# Reading a minibinder's interface with a GIY-YIG domain-containing protein

A lone phenylalanine sits among the histidines, alanines and arginines of a mostly helical site on our target, a GIY-YIG domain-containing protein from Hyphomonadaceae. A 63-residue minibinder meets this site with two helices.

Target sequence: MSTCNWLGVEAVMLPVGQPLTPRQRHLLDGRGNYVMARVDGAGLNYALYTGIAEDLAERLLGDDHEKWPRAQEYGVTHVHVVRIDDGAQSRDLETVLRYHFAPPLQDQPRPLHATAFHAANRIGMRDVAIRALAAHAAAEATRRVGRPRPYVNALAGVR

Starting binder: MTLEELKAKYKRLMKYLDELMDQFYDEDKTKEEKLEIDEEILNTVIKLDRTREAMEAAKAAQQ

Structure prediction before any mutation:
Amino acid sequence: MSTCNWLGVEAVMLPVGQPLTPRQRHLLDGRGNYVMARVDGAGLNYALYTGIAEDLAERLLGDDHEKWPRAQEYGVTHVHVVRIDDGAQSRDLETVLRYHFAPPLQDQPRPLHATAFHAANRIGMRDVAIRALAAHAAAEATRRVGRPRPYVNALAGVR
Amino acid sequence: MTLEELKAKYKRLMKYLDELMDQFYDEDKTKEEKLEIDEEILNTVIKLDRTREAMEAAKAAQQ
Repeated sequence: MSTCNWLGVEAVMLPVGQPLTPRQRHLLDGRGNYVMARVDGAGLNYALYTGIAEDLAERLLGDDHEKWPRAQEYGVTHVHVVRIDDGAQSRDLETVLRYHFAPPLQDQPRPLHATAFHAANRIGMRDVAIRALAAHAAAEATRRVGRPRPYVNALAGVR
Repeated sequence: MTLEELKAKYKRLMKYLDELMDQFYDEDKTKEEKLEIDEEILNTVIKLDRTREAMEAAKAAQQ
């Protein structure tokens, strides 16, 4: 199974529009976080939307997720998932991902720096969040309007 | 700067960051004050990251 890295958190990459193997399907049996993503021909991940669910299978395998039509327009190819049983940790991780990936399909505004840092602190990601915030500030200075933000790969190599 | 001086700077910046976080969540802060504190939080994080890079360079120079 292919994986990607969310600021030190390993997520499983599930292709959209293909039948899941029993092992892949089992990963969706519970609470967790997900990212709707476009993975390009070079293997770069572009986060389109991030969310949480008490039941990932119910949220992701139906065709009634309100963001699927817009994600299709943005060329979604995968959903990346992490099982997180604790709802508070799941919500904090979502806040961190919303801040760092700034997915174009989020309805809520991007969190303030303090809010993202506080969330990262509560889930033990303080040092990673410091580097992520600094890297994000540098990227914002050079960012072009209208492009989906790729994952911040500089943190994937730090471990 | 020496590695020890850089470590001390990093600790001072982390303490300052903790103080800014406490101020951000102070009930008496206005929206405008929170946004100013939030910008200073980002500036402090940038300084922390630059200090971390300098510490890594100082460690590498000792090898």

Every structure and outcome here is computed rather than measured, so treat effects on binding as plausible guesses.

Each round makes replacements in the current lead, the best design so far, and they carry forward only if the variant ranks higher. Replaced residues always belong to the binder, while residues numbered 99 and above belong to the target.

## Round 1: L42Q

L42, on the binder's second helix, rests against the target's H113 and A137. What happens when glutamine takes its place?

Result: The variant ranks lower than the starting design. Q42 reaches the same partners, so the cost probably comes from putting a polar amide where a nonpolar side chain fits.

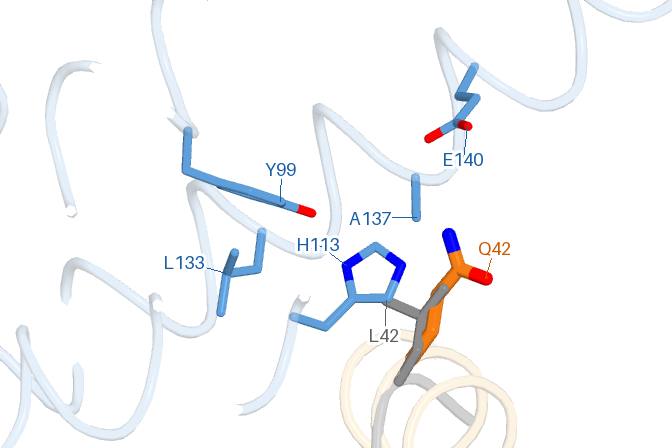
L42Q, with the old side chain in gray, the new one in orange, and target Y99, H113, L133, A137 and E140 in blue. Here and below, any dashes link polar atoms that lie close in one sampled model; a bond that most other predictions lack is treated as absent in the text.

## Round 2: L35E

Earlier in that helix, L35 meets L112 in a target loop. How does glutamate fare here?

Result: It underperforms in silico, and E35 cannot be placed reliably. A charged group is probably a poor partner for the target's leucine.

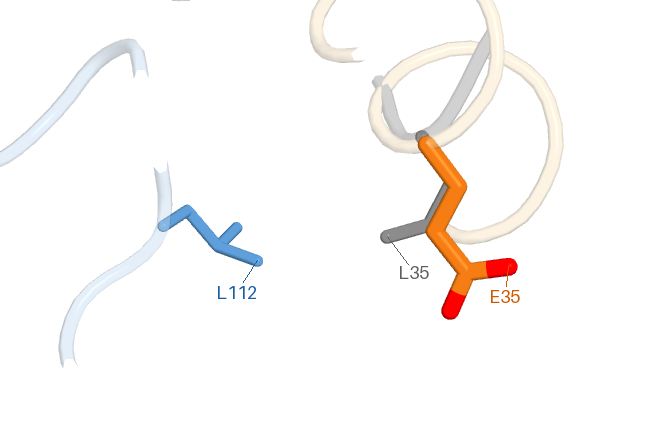
L35E beside target L112.

## Round 3: M21Q and F24Y

On the first helix, M21 touches A114, F117 and H118, while F24 covers L112 and A114. What follows from replacing them with glutamine and tyrosine?

Result: The pair is predicted to destabilize the complex severely, and neither new side chain has a dependable position. Added polarity in a largely nonpolar patch may be responsible, though the two effects cannot be separated.

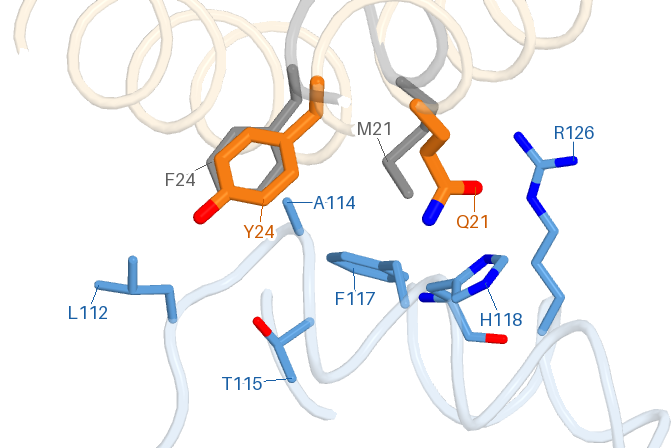
M21Q and F24Y with target L112, A114, T115, F117, H118 and R126.

## Round 4: Y10M and L42T

Y10, on the first helix, only grazes D127 and I130, whereas L42 lies against H113 and A137. How do methionine at 10 and threonine at 42 compare?

Result: This variant ranks far lower, with both placements uncertain. Short, polar threonine may be a poor substitute for leucine, echoing round 1, but Y10M could contribute too.

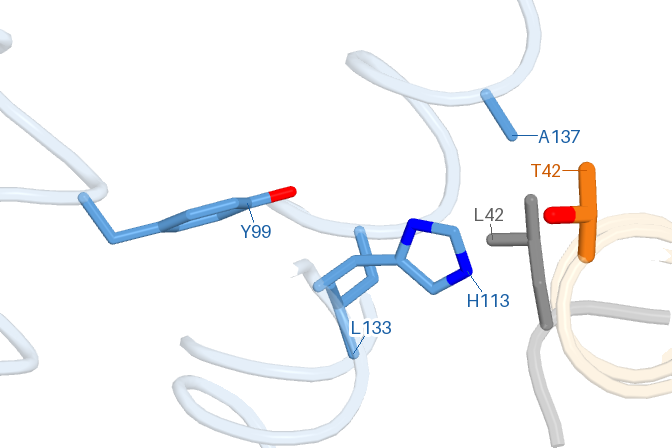
L42T with target Y99, H113, L133 and A137.

## Round 5: F24K

The ring of F24 lies over L112 and A114. What does lysine do in its place?

Result: Predicted binding diminishes sharply, and K24's position is unresolved. Those nonpolar target residues likely favor a broad hydrophobic face over a flexible, charged chain.

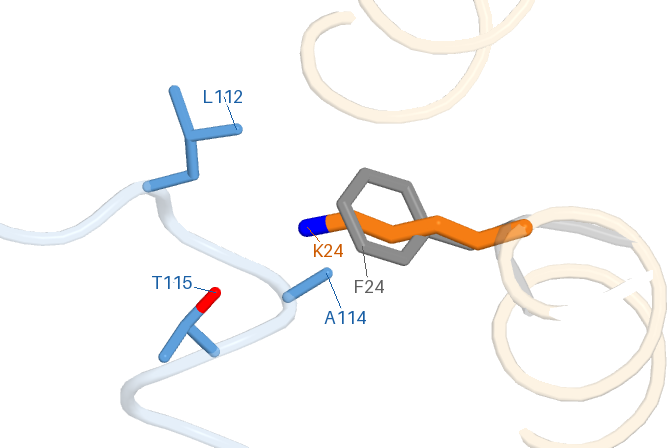
F24K, overlaid on the earlier design's pose, with target L112, A114 and T115.

## Round 6: L17V and V45I

L17 on the first helix contacts F117, and V45 on the second contacts I130, L133 and A134. What if the former shrinks to valine while the latter grows to isoleucine?

Result: The pair outperforms the starting design in silico and becomes the current lead. V17 still meets F117, while I45 keeps I130 and L133 and trades A134 for F117. Enclosing this ring from both helices may help, although neither replacement is tested alone.

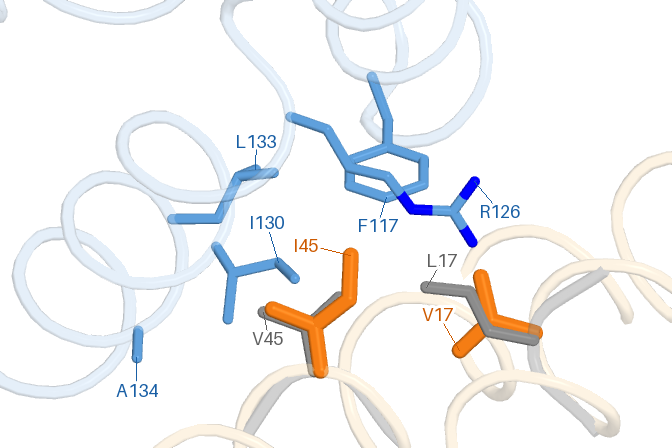
L17V and V45I with target F117, R126, I130, L133 and A134.

## Round 7: Y25F and D38F

Y25, on the first helix, leans on H118. D38, on the second, touches L112 and H113 and hydrogen-bonds to the backbone of H113 and A114. What happens if both become phenylalanine?

Result: The variant falls far below the current lead, and neither ring can be located with confidence. Phenylalanine cannot make aspartate's side-chain hydrogen bonds, a plausible cause that this round alone cannot establish.

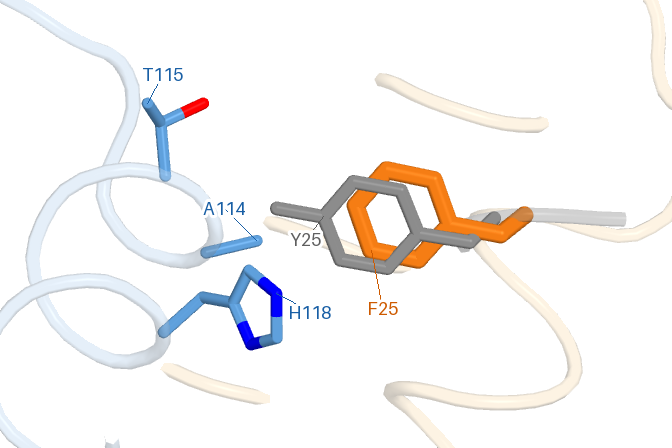
Y25F, overlaid on the earlier design's pose, with target A114, T115 and H118.

## Round 8: D49Y

D49, on the second helix, sits against A134. How does the larger tyrosine compare?

Result: It is predicted to diminish binding. Y49 retains A134 and adds R131, so the contacts offer no clear explanation.

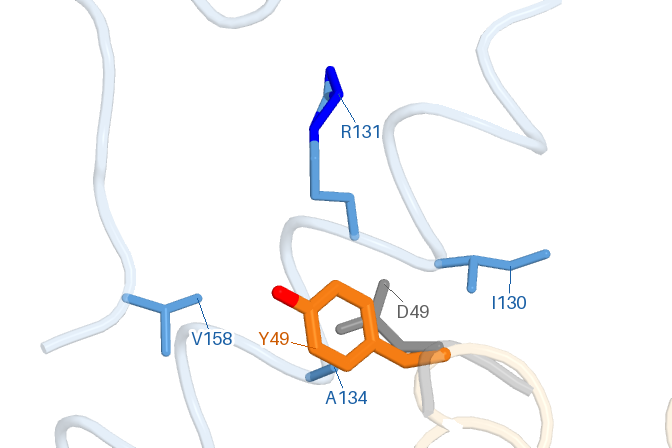
D49Y with target I130, R131, A134 and V158.

## Round 9: Y25F

Return to Y25 and its partner H118. What does phenylalanine do as the only replacement?

Result: Y25F is predicted to stabilize the complex and joins the current lead. F25 still touches H118, suggesting that the ring suffices without the hydroxyl. This also points to D38F as the source of the loss in round 7.

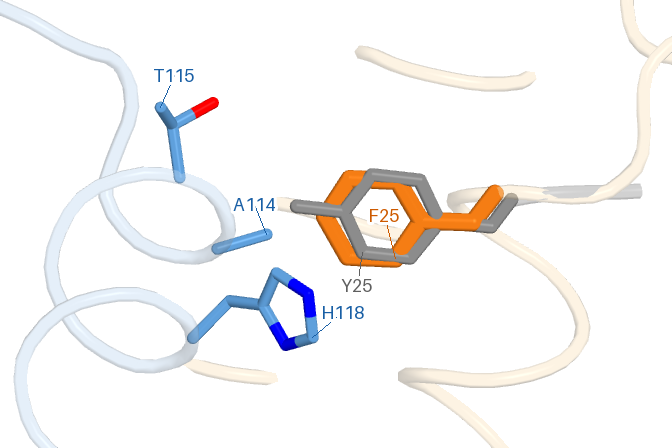
Y25F with target A114, T115 and H118.

## Round 10: R52W

R52, late in the second helix, lies alongside another arginine, the target's R131. What comes of substituting tryptophan?

Result: The variant underperforms badly in silico. W52 stays against R131, binder M14 gains contact with I130, and D49 forms a salt bridge with R131, but L42 loses a contact it has with L133 in the current lead. The bulky ring may shift the interface at a cost that outweighs those gains.

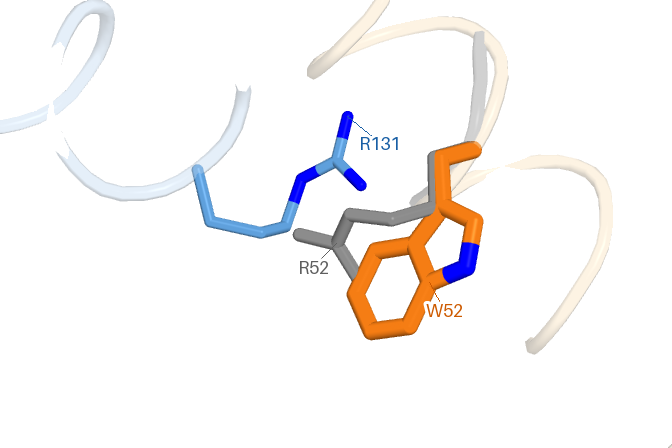
R52W beside target R131.

## Round 11: I41V

I41, on the second helix, touches the small A114. What is the effect of trimming it to valine?

Result: The design ranks higher, and V41 carries forward. A114 remains its partner, so the contacts leave the gain unexplained; perhaps the shorter side chain fits more comfortably.

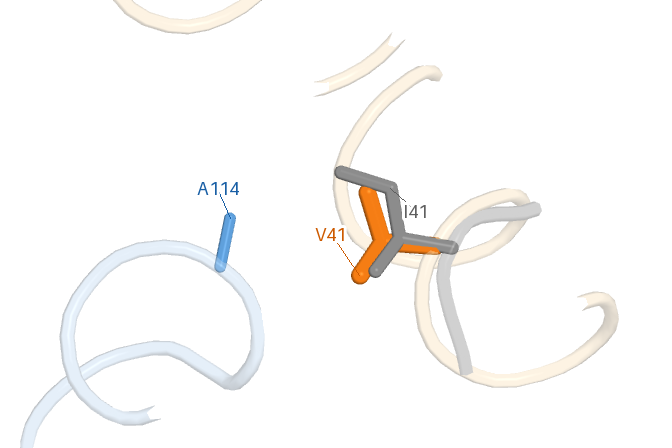
I41V beside target A114.

## Round 12: F25N and L35M

F25 rests on H118, and L35 on L112. How do asparagine at 25 and methionine at 35 fare together?

Result: They are predicted to destabilize the complex greatly. M35 keeps L112, but N25 scarcely reaches H118. Elsewhere, binder M14 gains I130 and I46 loses A137. Removing the ring is a plausible cause, though methionine's share is unknown.

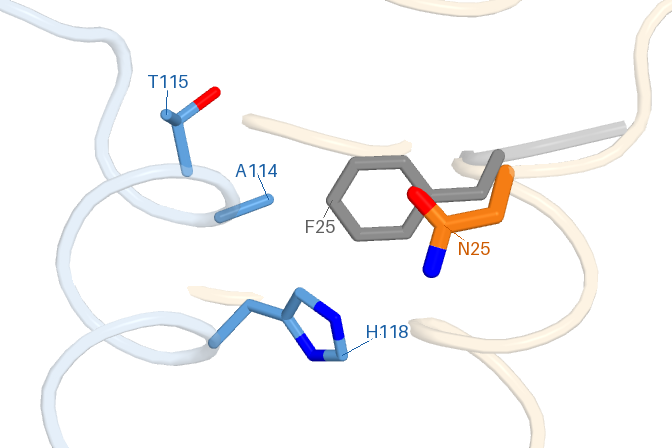
F25N with target A114, T115 and H118.

## Round 13: M14N and E39D

M14, on the first helix, lies against R126, while E39, on the second, has no consistent target partner. What if they become asparagine and aspartate?

Result: Together they are predicted to boost binding, and both enter the current lead. N14 hydrogen-bonds to R126, and D39 still lacks a regular partner. A polar group may suit arginine better than methionine does, but an indirect effect of E39D remains possible.

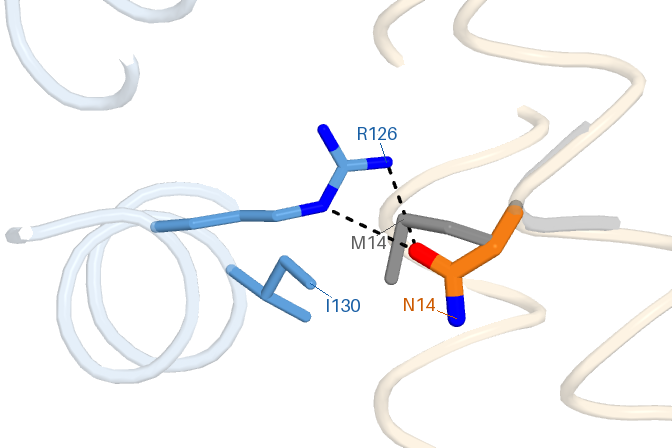
M14N with target R126 and I130.

## Round 14: V41E

V41 faces A114. How does glutamate behave in this position?

Result: The variant ranks much lower. E41 still touches A114, but binder M21 no longer does. A longer, charged side chain probably disturbs the close nonpolar packing around this alanine.

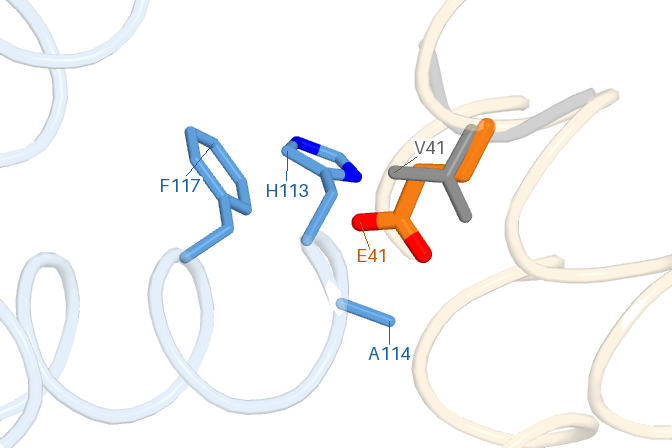
V41E with target H113, A114 and F117.

## Round 15: N14H

N14 makes a hydrogen bond with R126. What changes with histidine?

Result: The ranking is essentially unchanged, so N14 stays. H14 also hydrogen-bonds to R126, which suggests that either polar side chain can fill the role.

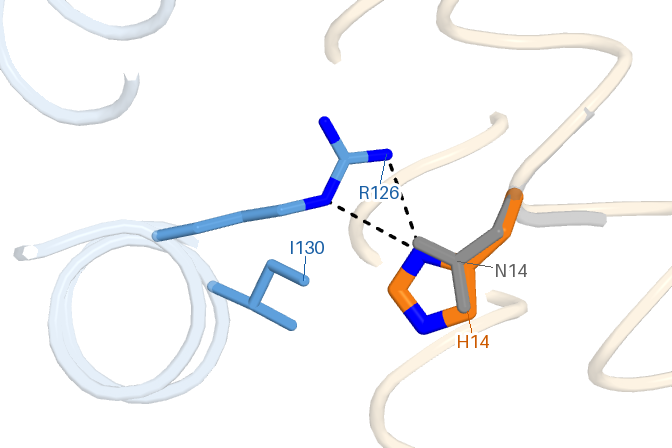
N14H with target R126 and I130.

## Round 16: I45A

I45 nestles among F117, I130 and L133. What happens when it is shortened to alanine?

Result: Alanine underperforms in silico, retaining only L133. Binder D49 now touches R131, and R52 brings its positive charge near that same arginine. Lost hydrophobic packing is the likely cost, perhaps compounded by repulsion.

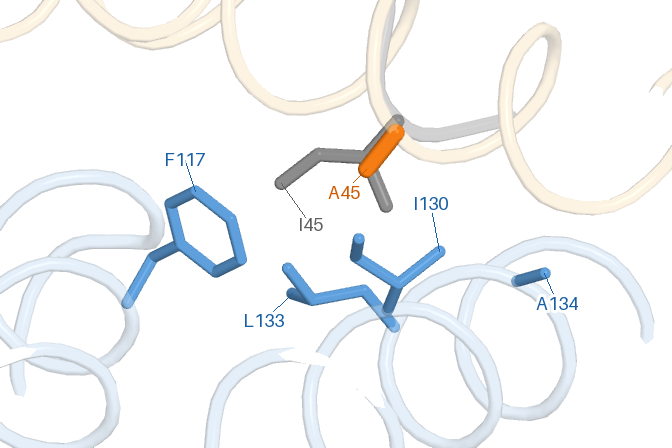
I45A with target F117, I130, L133 and A134.

## Round 17: D18N and L48M

D18, on the first helix, forms a salt bridge with R126, and L48, on the second, contacts I130. How do asparagine and methionine compare?

Result: Predicted binding is about the same, and the current lead stands. N18 hydrogen-bonds to R126, while M48 keeps I130. Both replacements may be tolerated, or their effects may cancel.

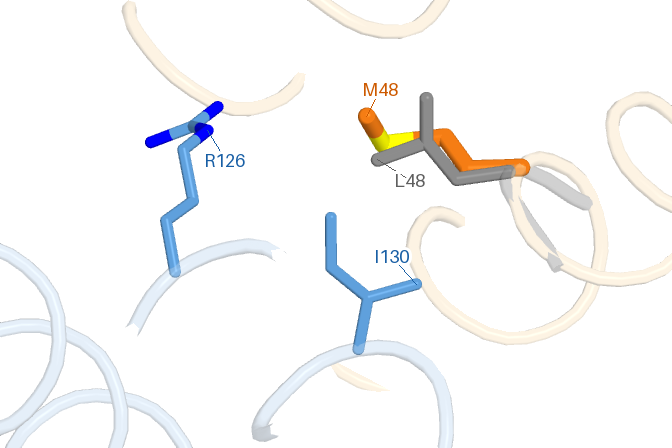
L48M with target R126 and I130.

## Round 18: F25K and D38F

F25 meets H118, while D38 touches L112 and H113 and bonds to the backbone of H113 and A114. What follows from lysine at 25 with phenylalanine at 38?

Result: A steep drop in binding is predicted, with no trustworthy placement for either residue. Losing the backbone hydrogen bonds would fit round 7, though exchanging a ring for lysine may also hurt.

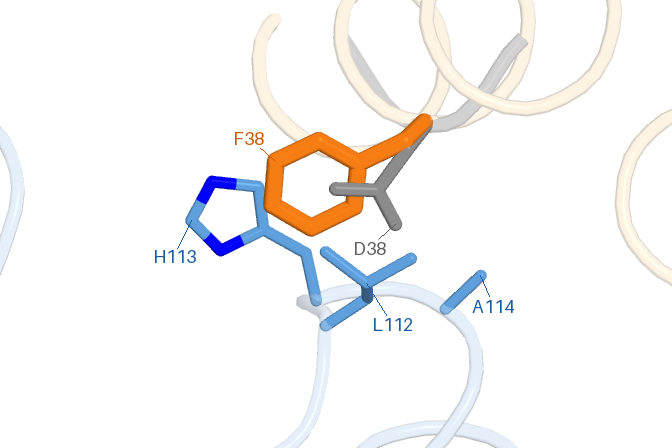
D38F, overlaid on the earlier design's pose, with target L112, H113 and A114.

## Round 19: L42P

In the current lead, L42 contacts H113 and L133. What does proline do here?

Result: It ranks lower. P42 keeps H113 but loses L133, while binder V41 picks up H113 and D49 picks up R131. Proline lacks leucine's reach and may also distort the helix.

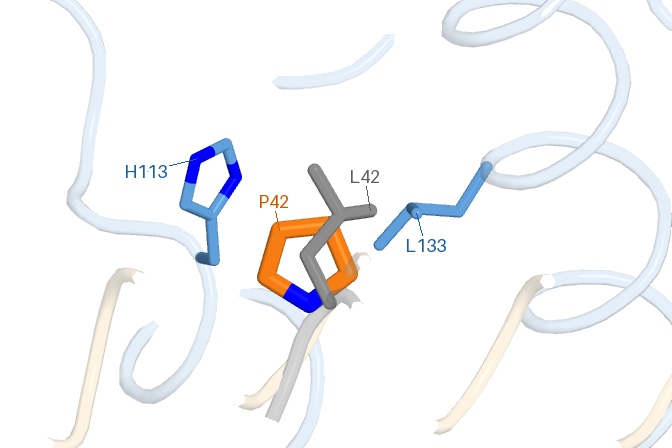
L42P with target H113 and L133.

## The final design

The best design overall comes from round 13 and carries M14N, L17V, Y25F, E39D, I41V and V45I. It ranks far above the start, and its interface is predicted with confidence.

Final binder: MTLEELKAKYKRLNKYVDELMDQFFDEDKTKEEKLEIDDEVLNTIIKLDRTREAMEAAKAAQQ

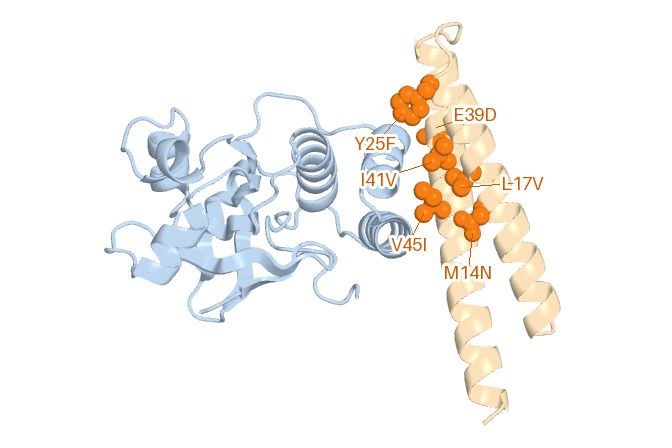
The final complex, with the target in pale blue, the binder in pale orange, and side chains that differ from the start as orange spheres.

## What this target wants from a binder

The predictions favor a hydrophobic center around target A114, F117, I130 and L133. Binder V17, M21 and I45 surround F117, with L42 reaching H113 and L133, and L48 meeting I130. Size appears to matter locally: valine is preferred to isoleucine at 41, whereas alanine seems too small at 45.

Near the target loop, the favored arrangement has F24 and L35 against L112, and phenylalanine at 25 against H118. Aspartate at 38 supplies hydrogen bonds to the backbone of H113 and A114. Target R126 suits polar partners, with asparagine or histidine at 14 and aspartate, or possibly asparagine, at 18.

The predictions argue against charges at 24, 35 and 41, glutamine or proline at 42, and large aromatic side chains at 38, 49 and 52. Paired replacements also suggest caution with glutamine at 21 and with asparagine or lysine at 25. Overall, they favor matching each side chain's size and polarity to its patch of the target over simply adding contacts.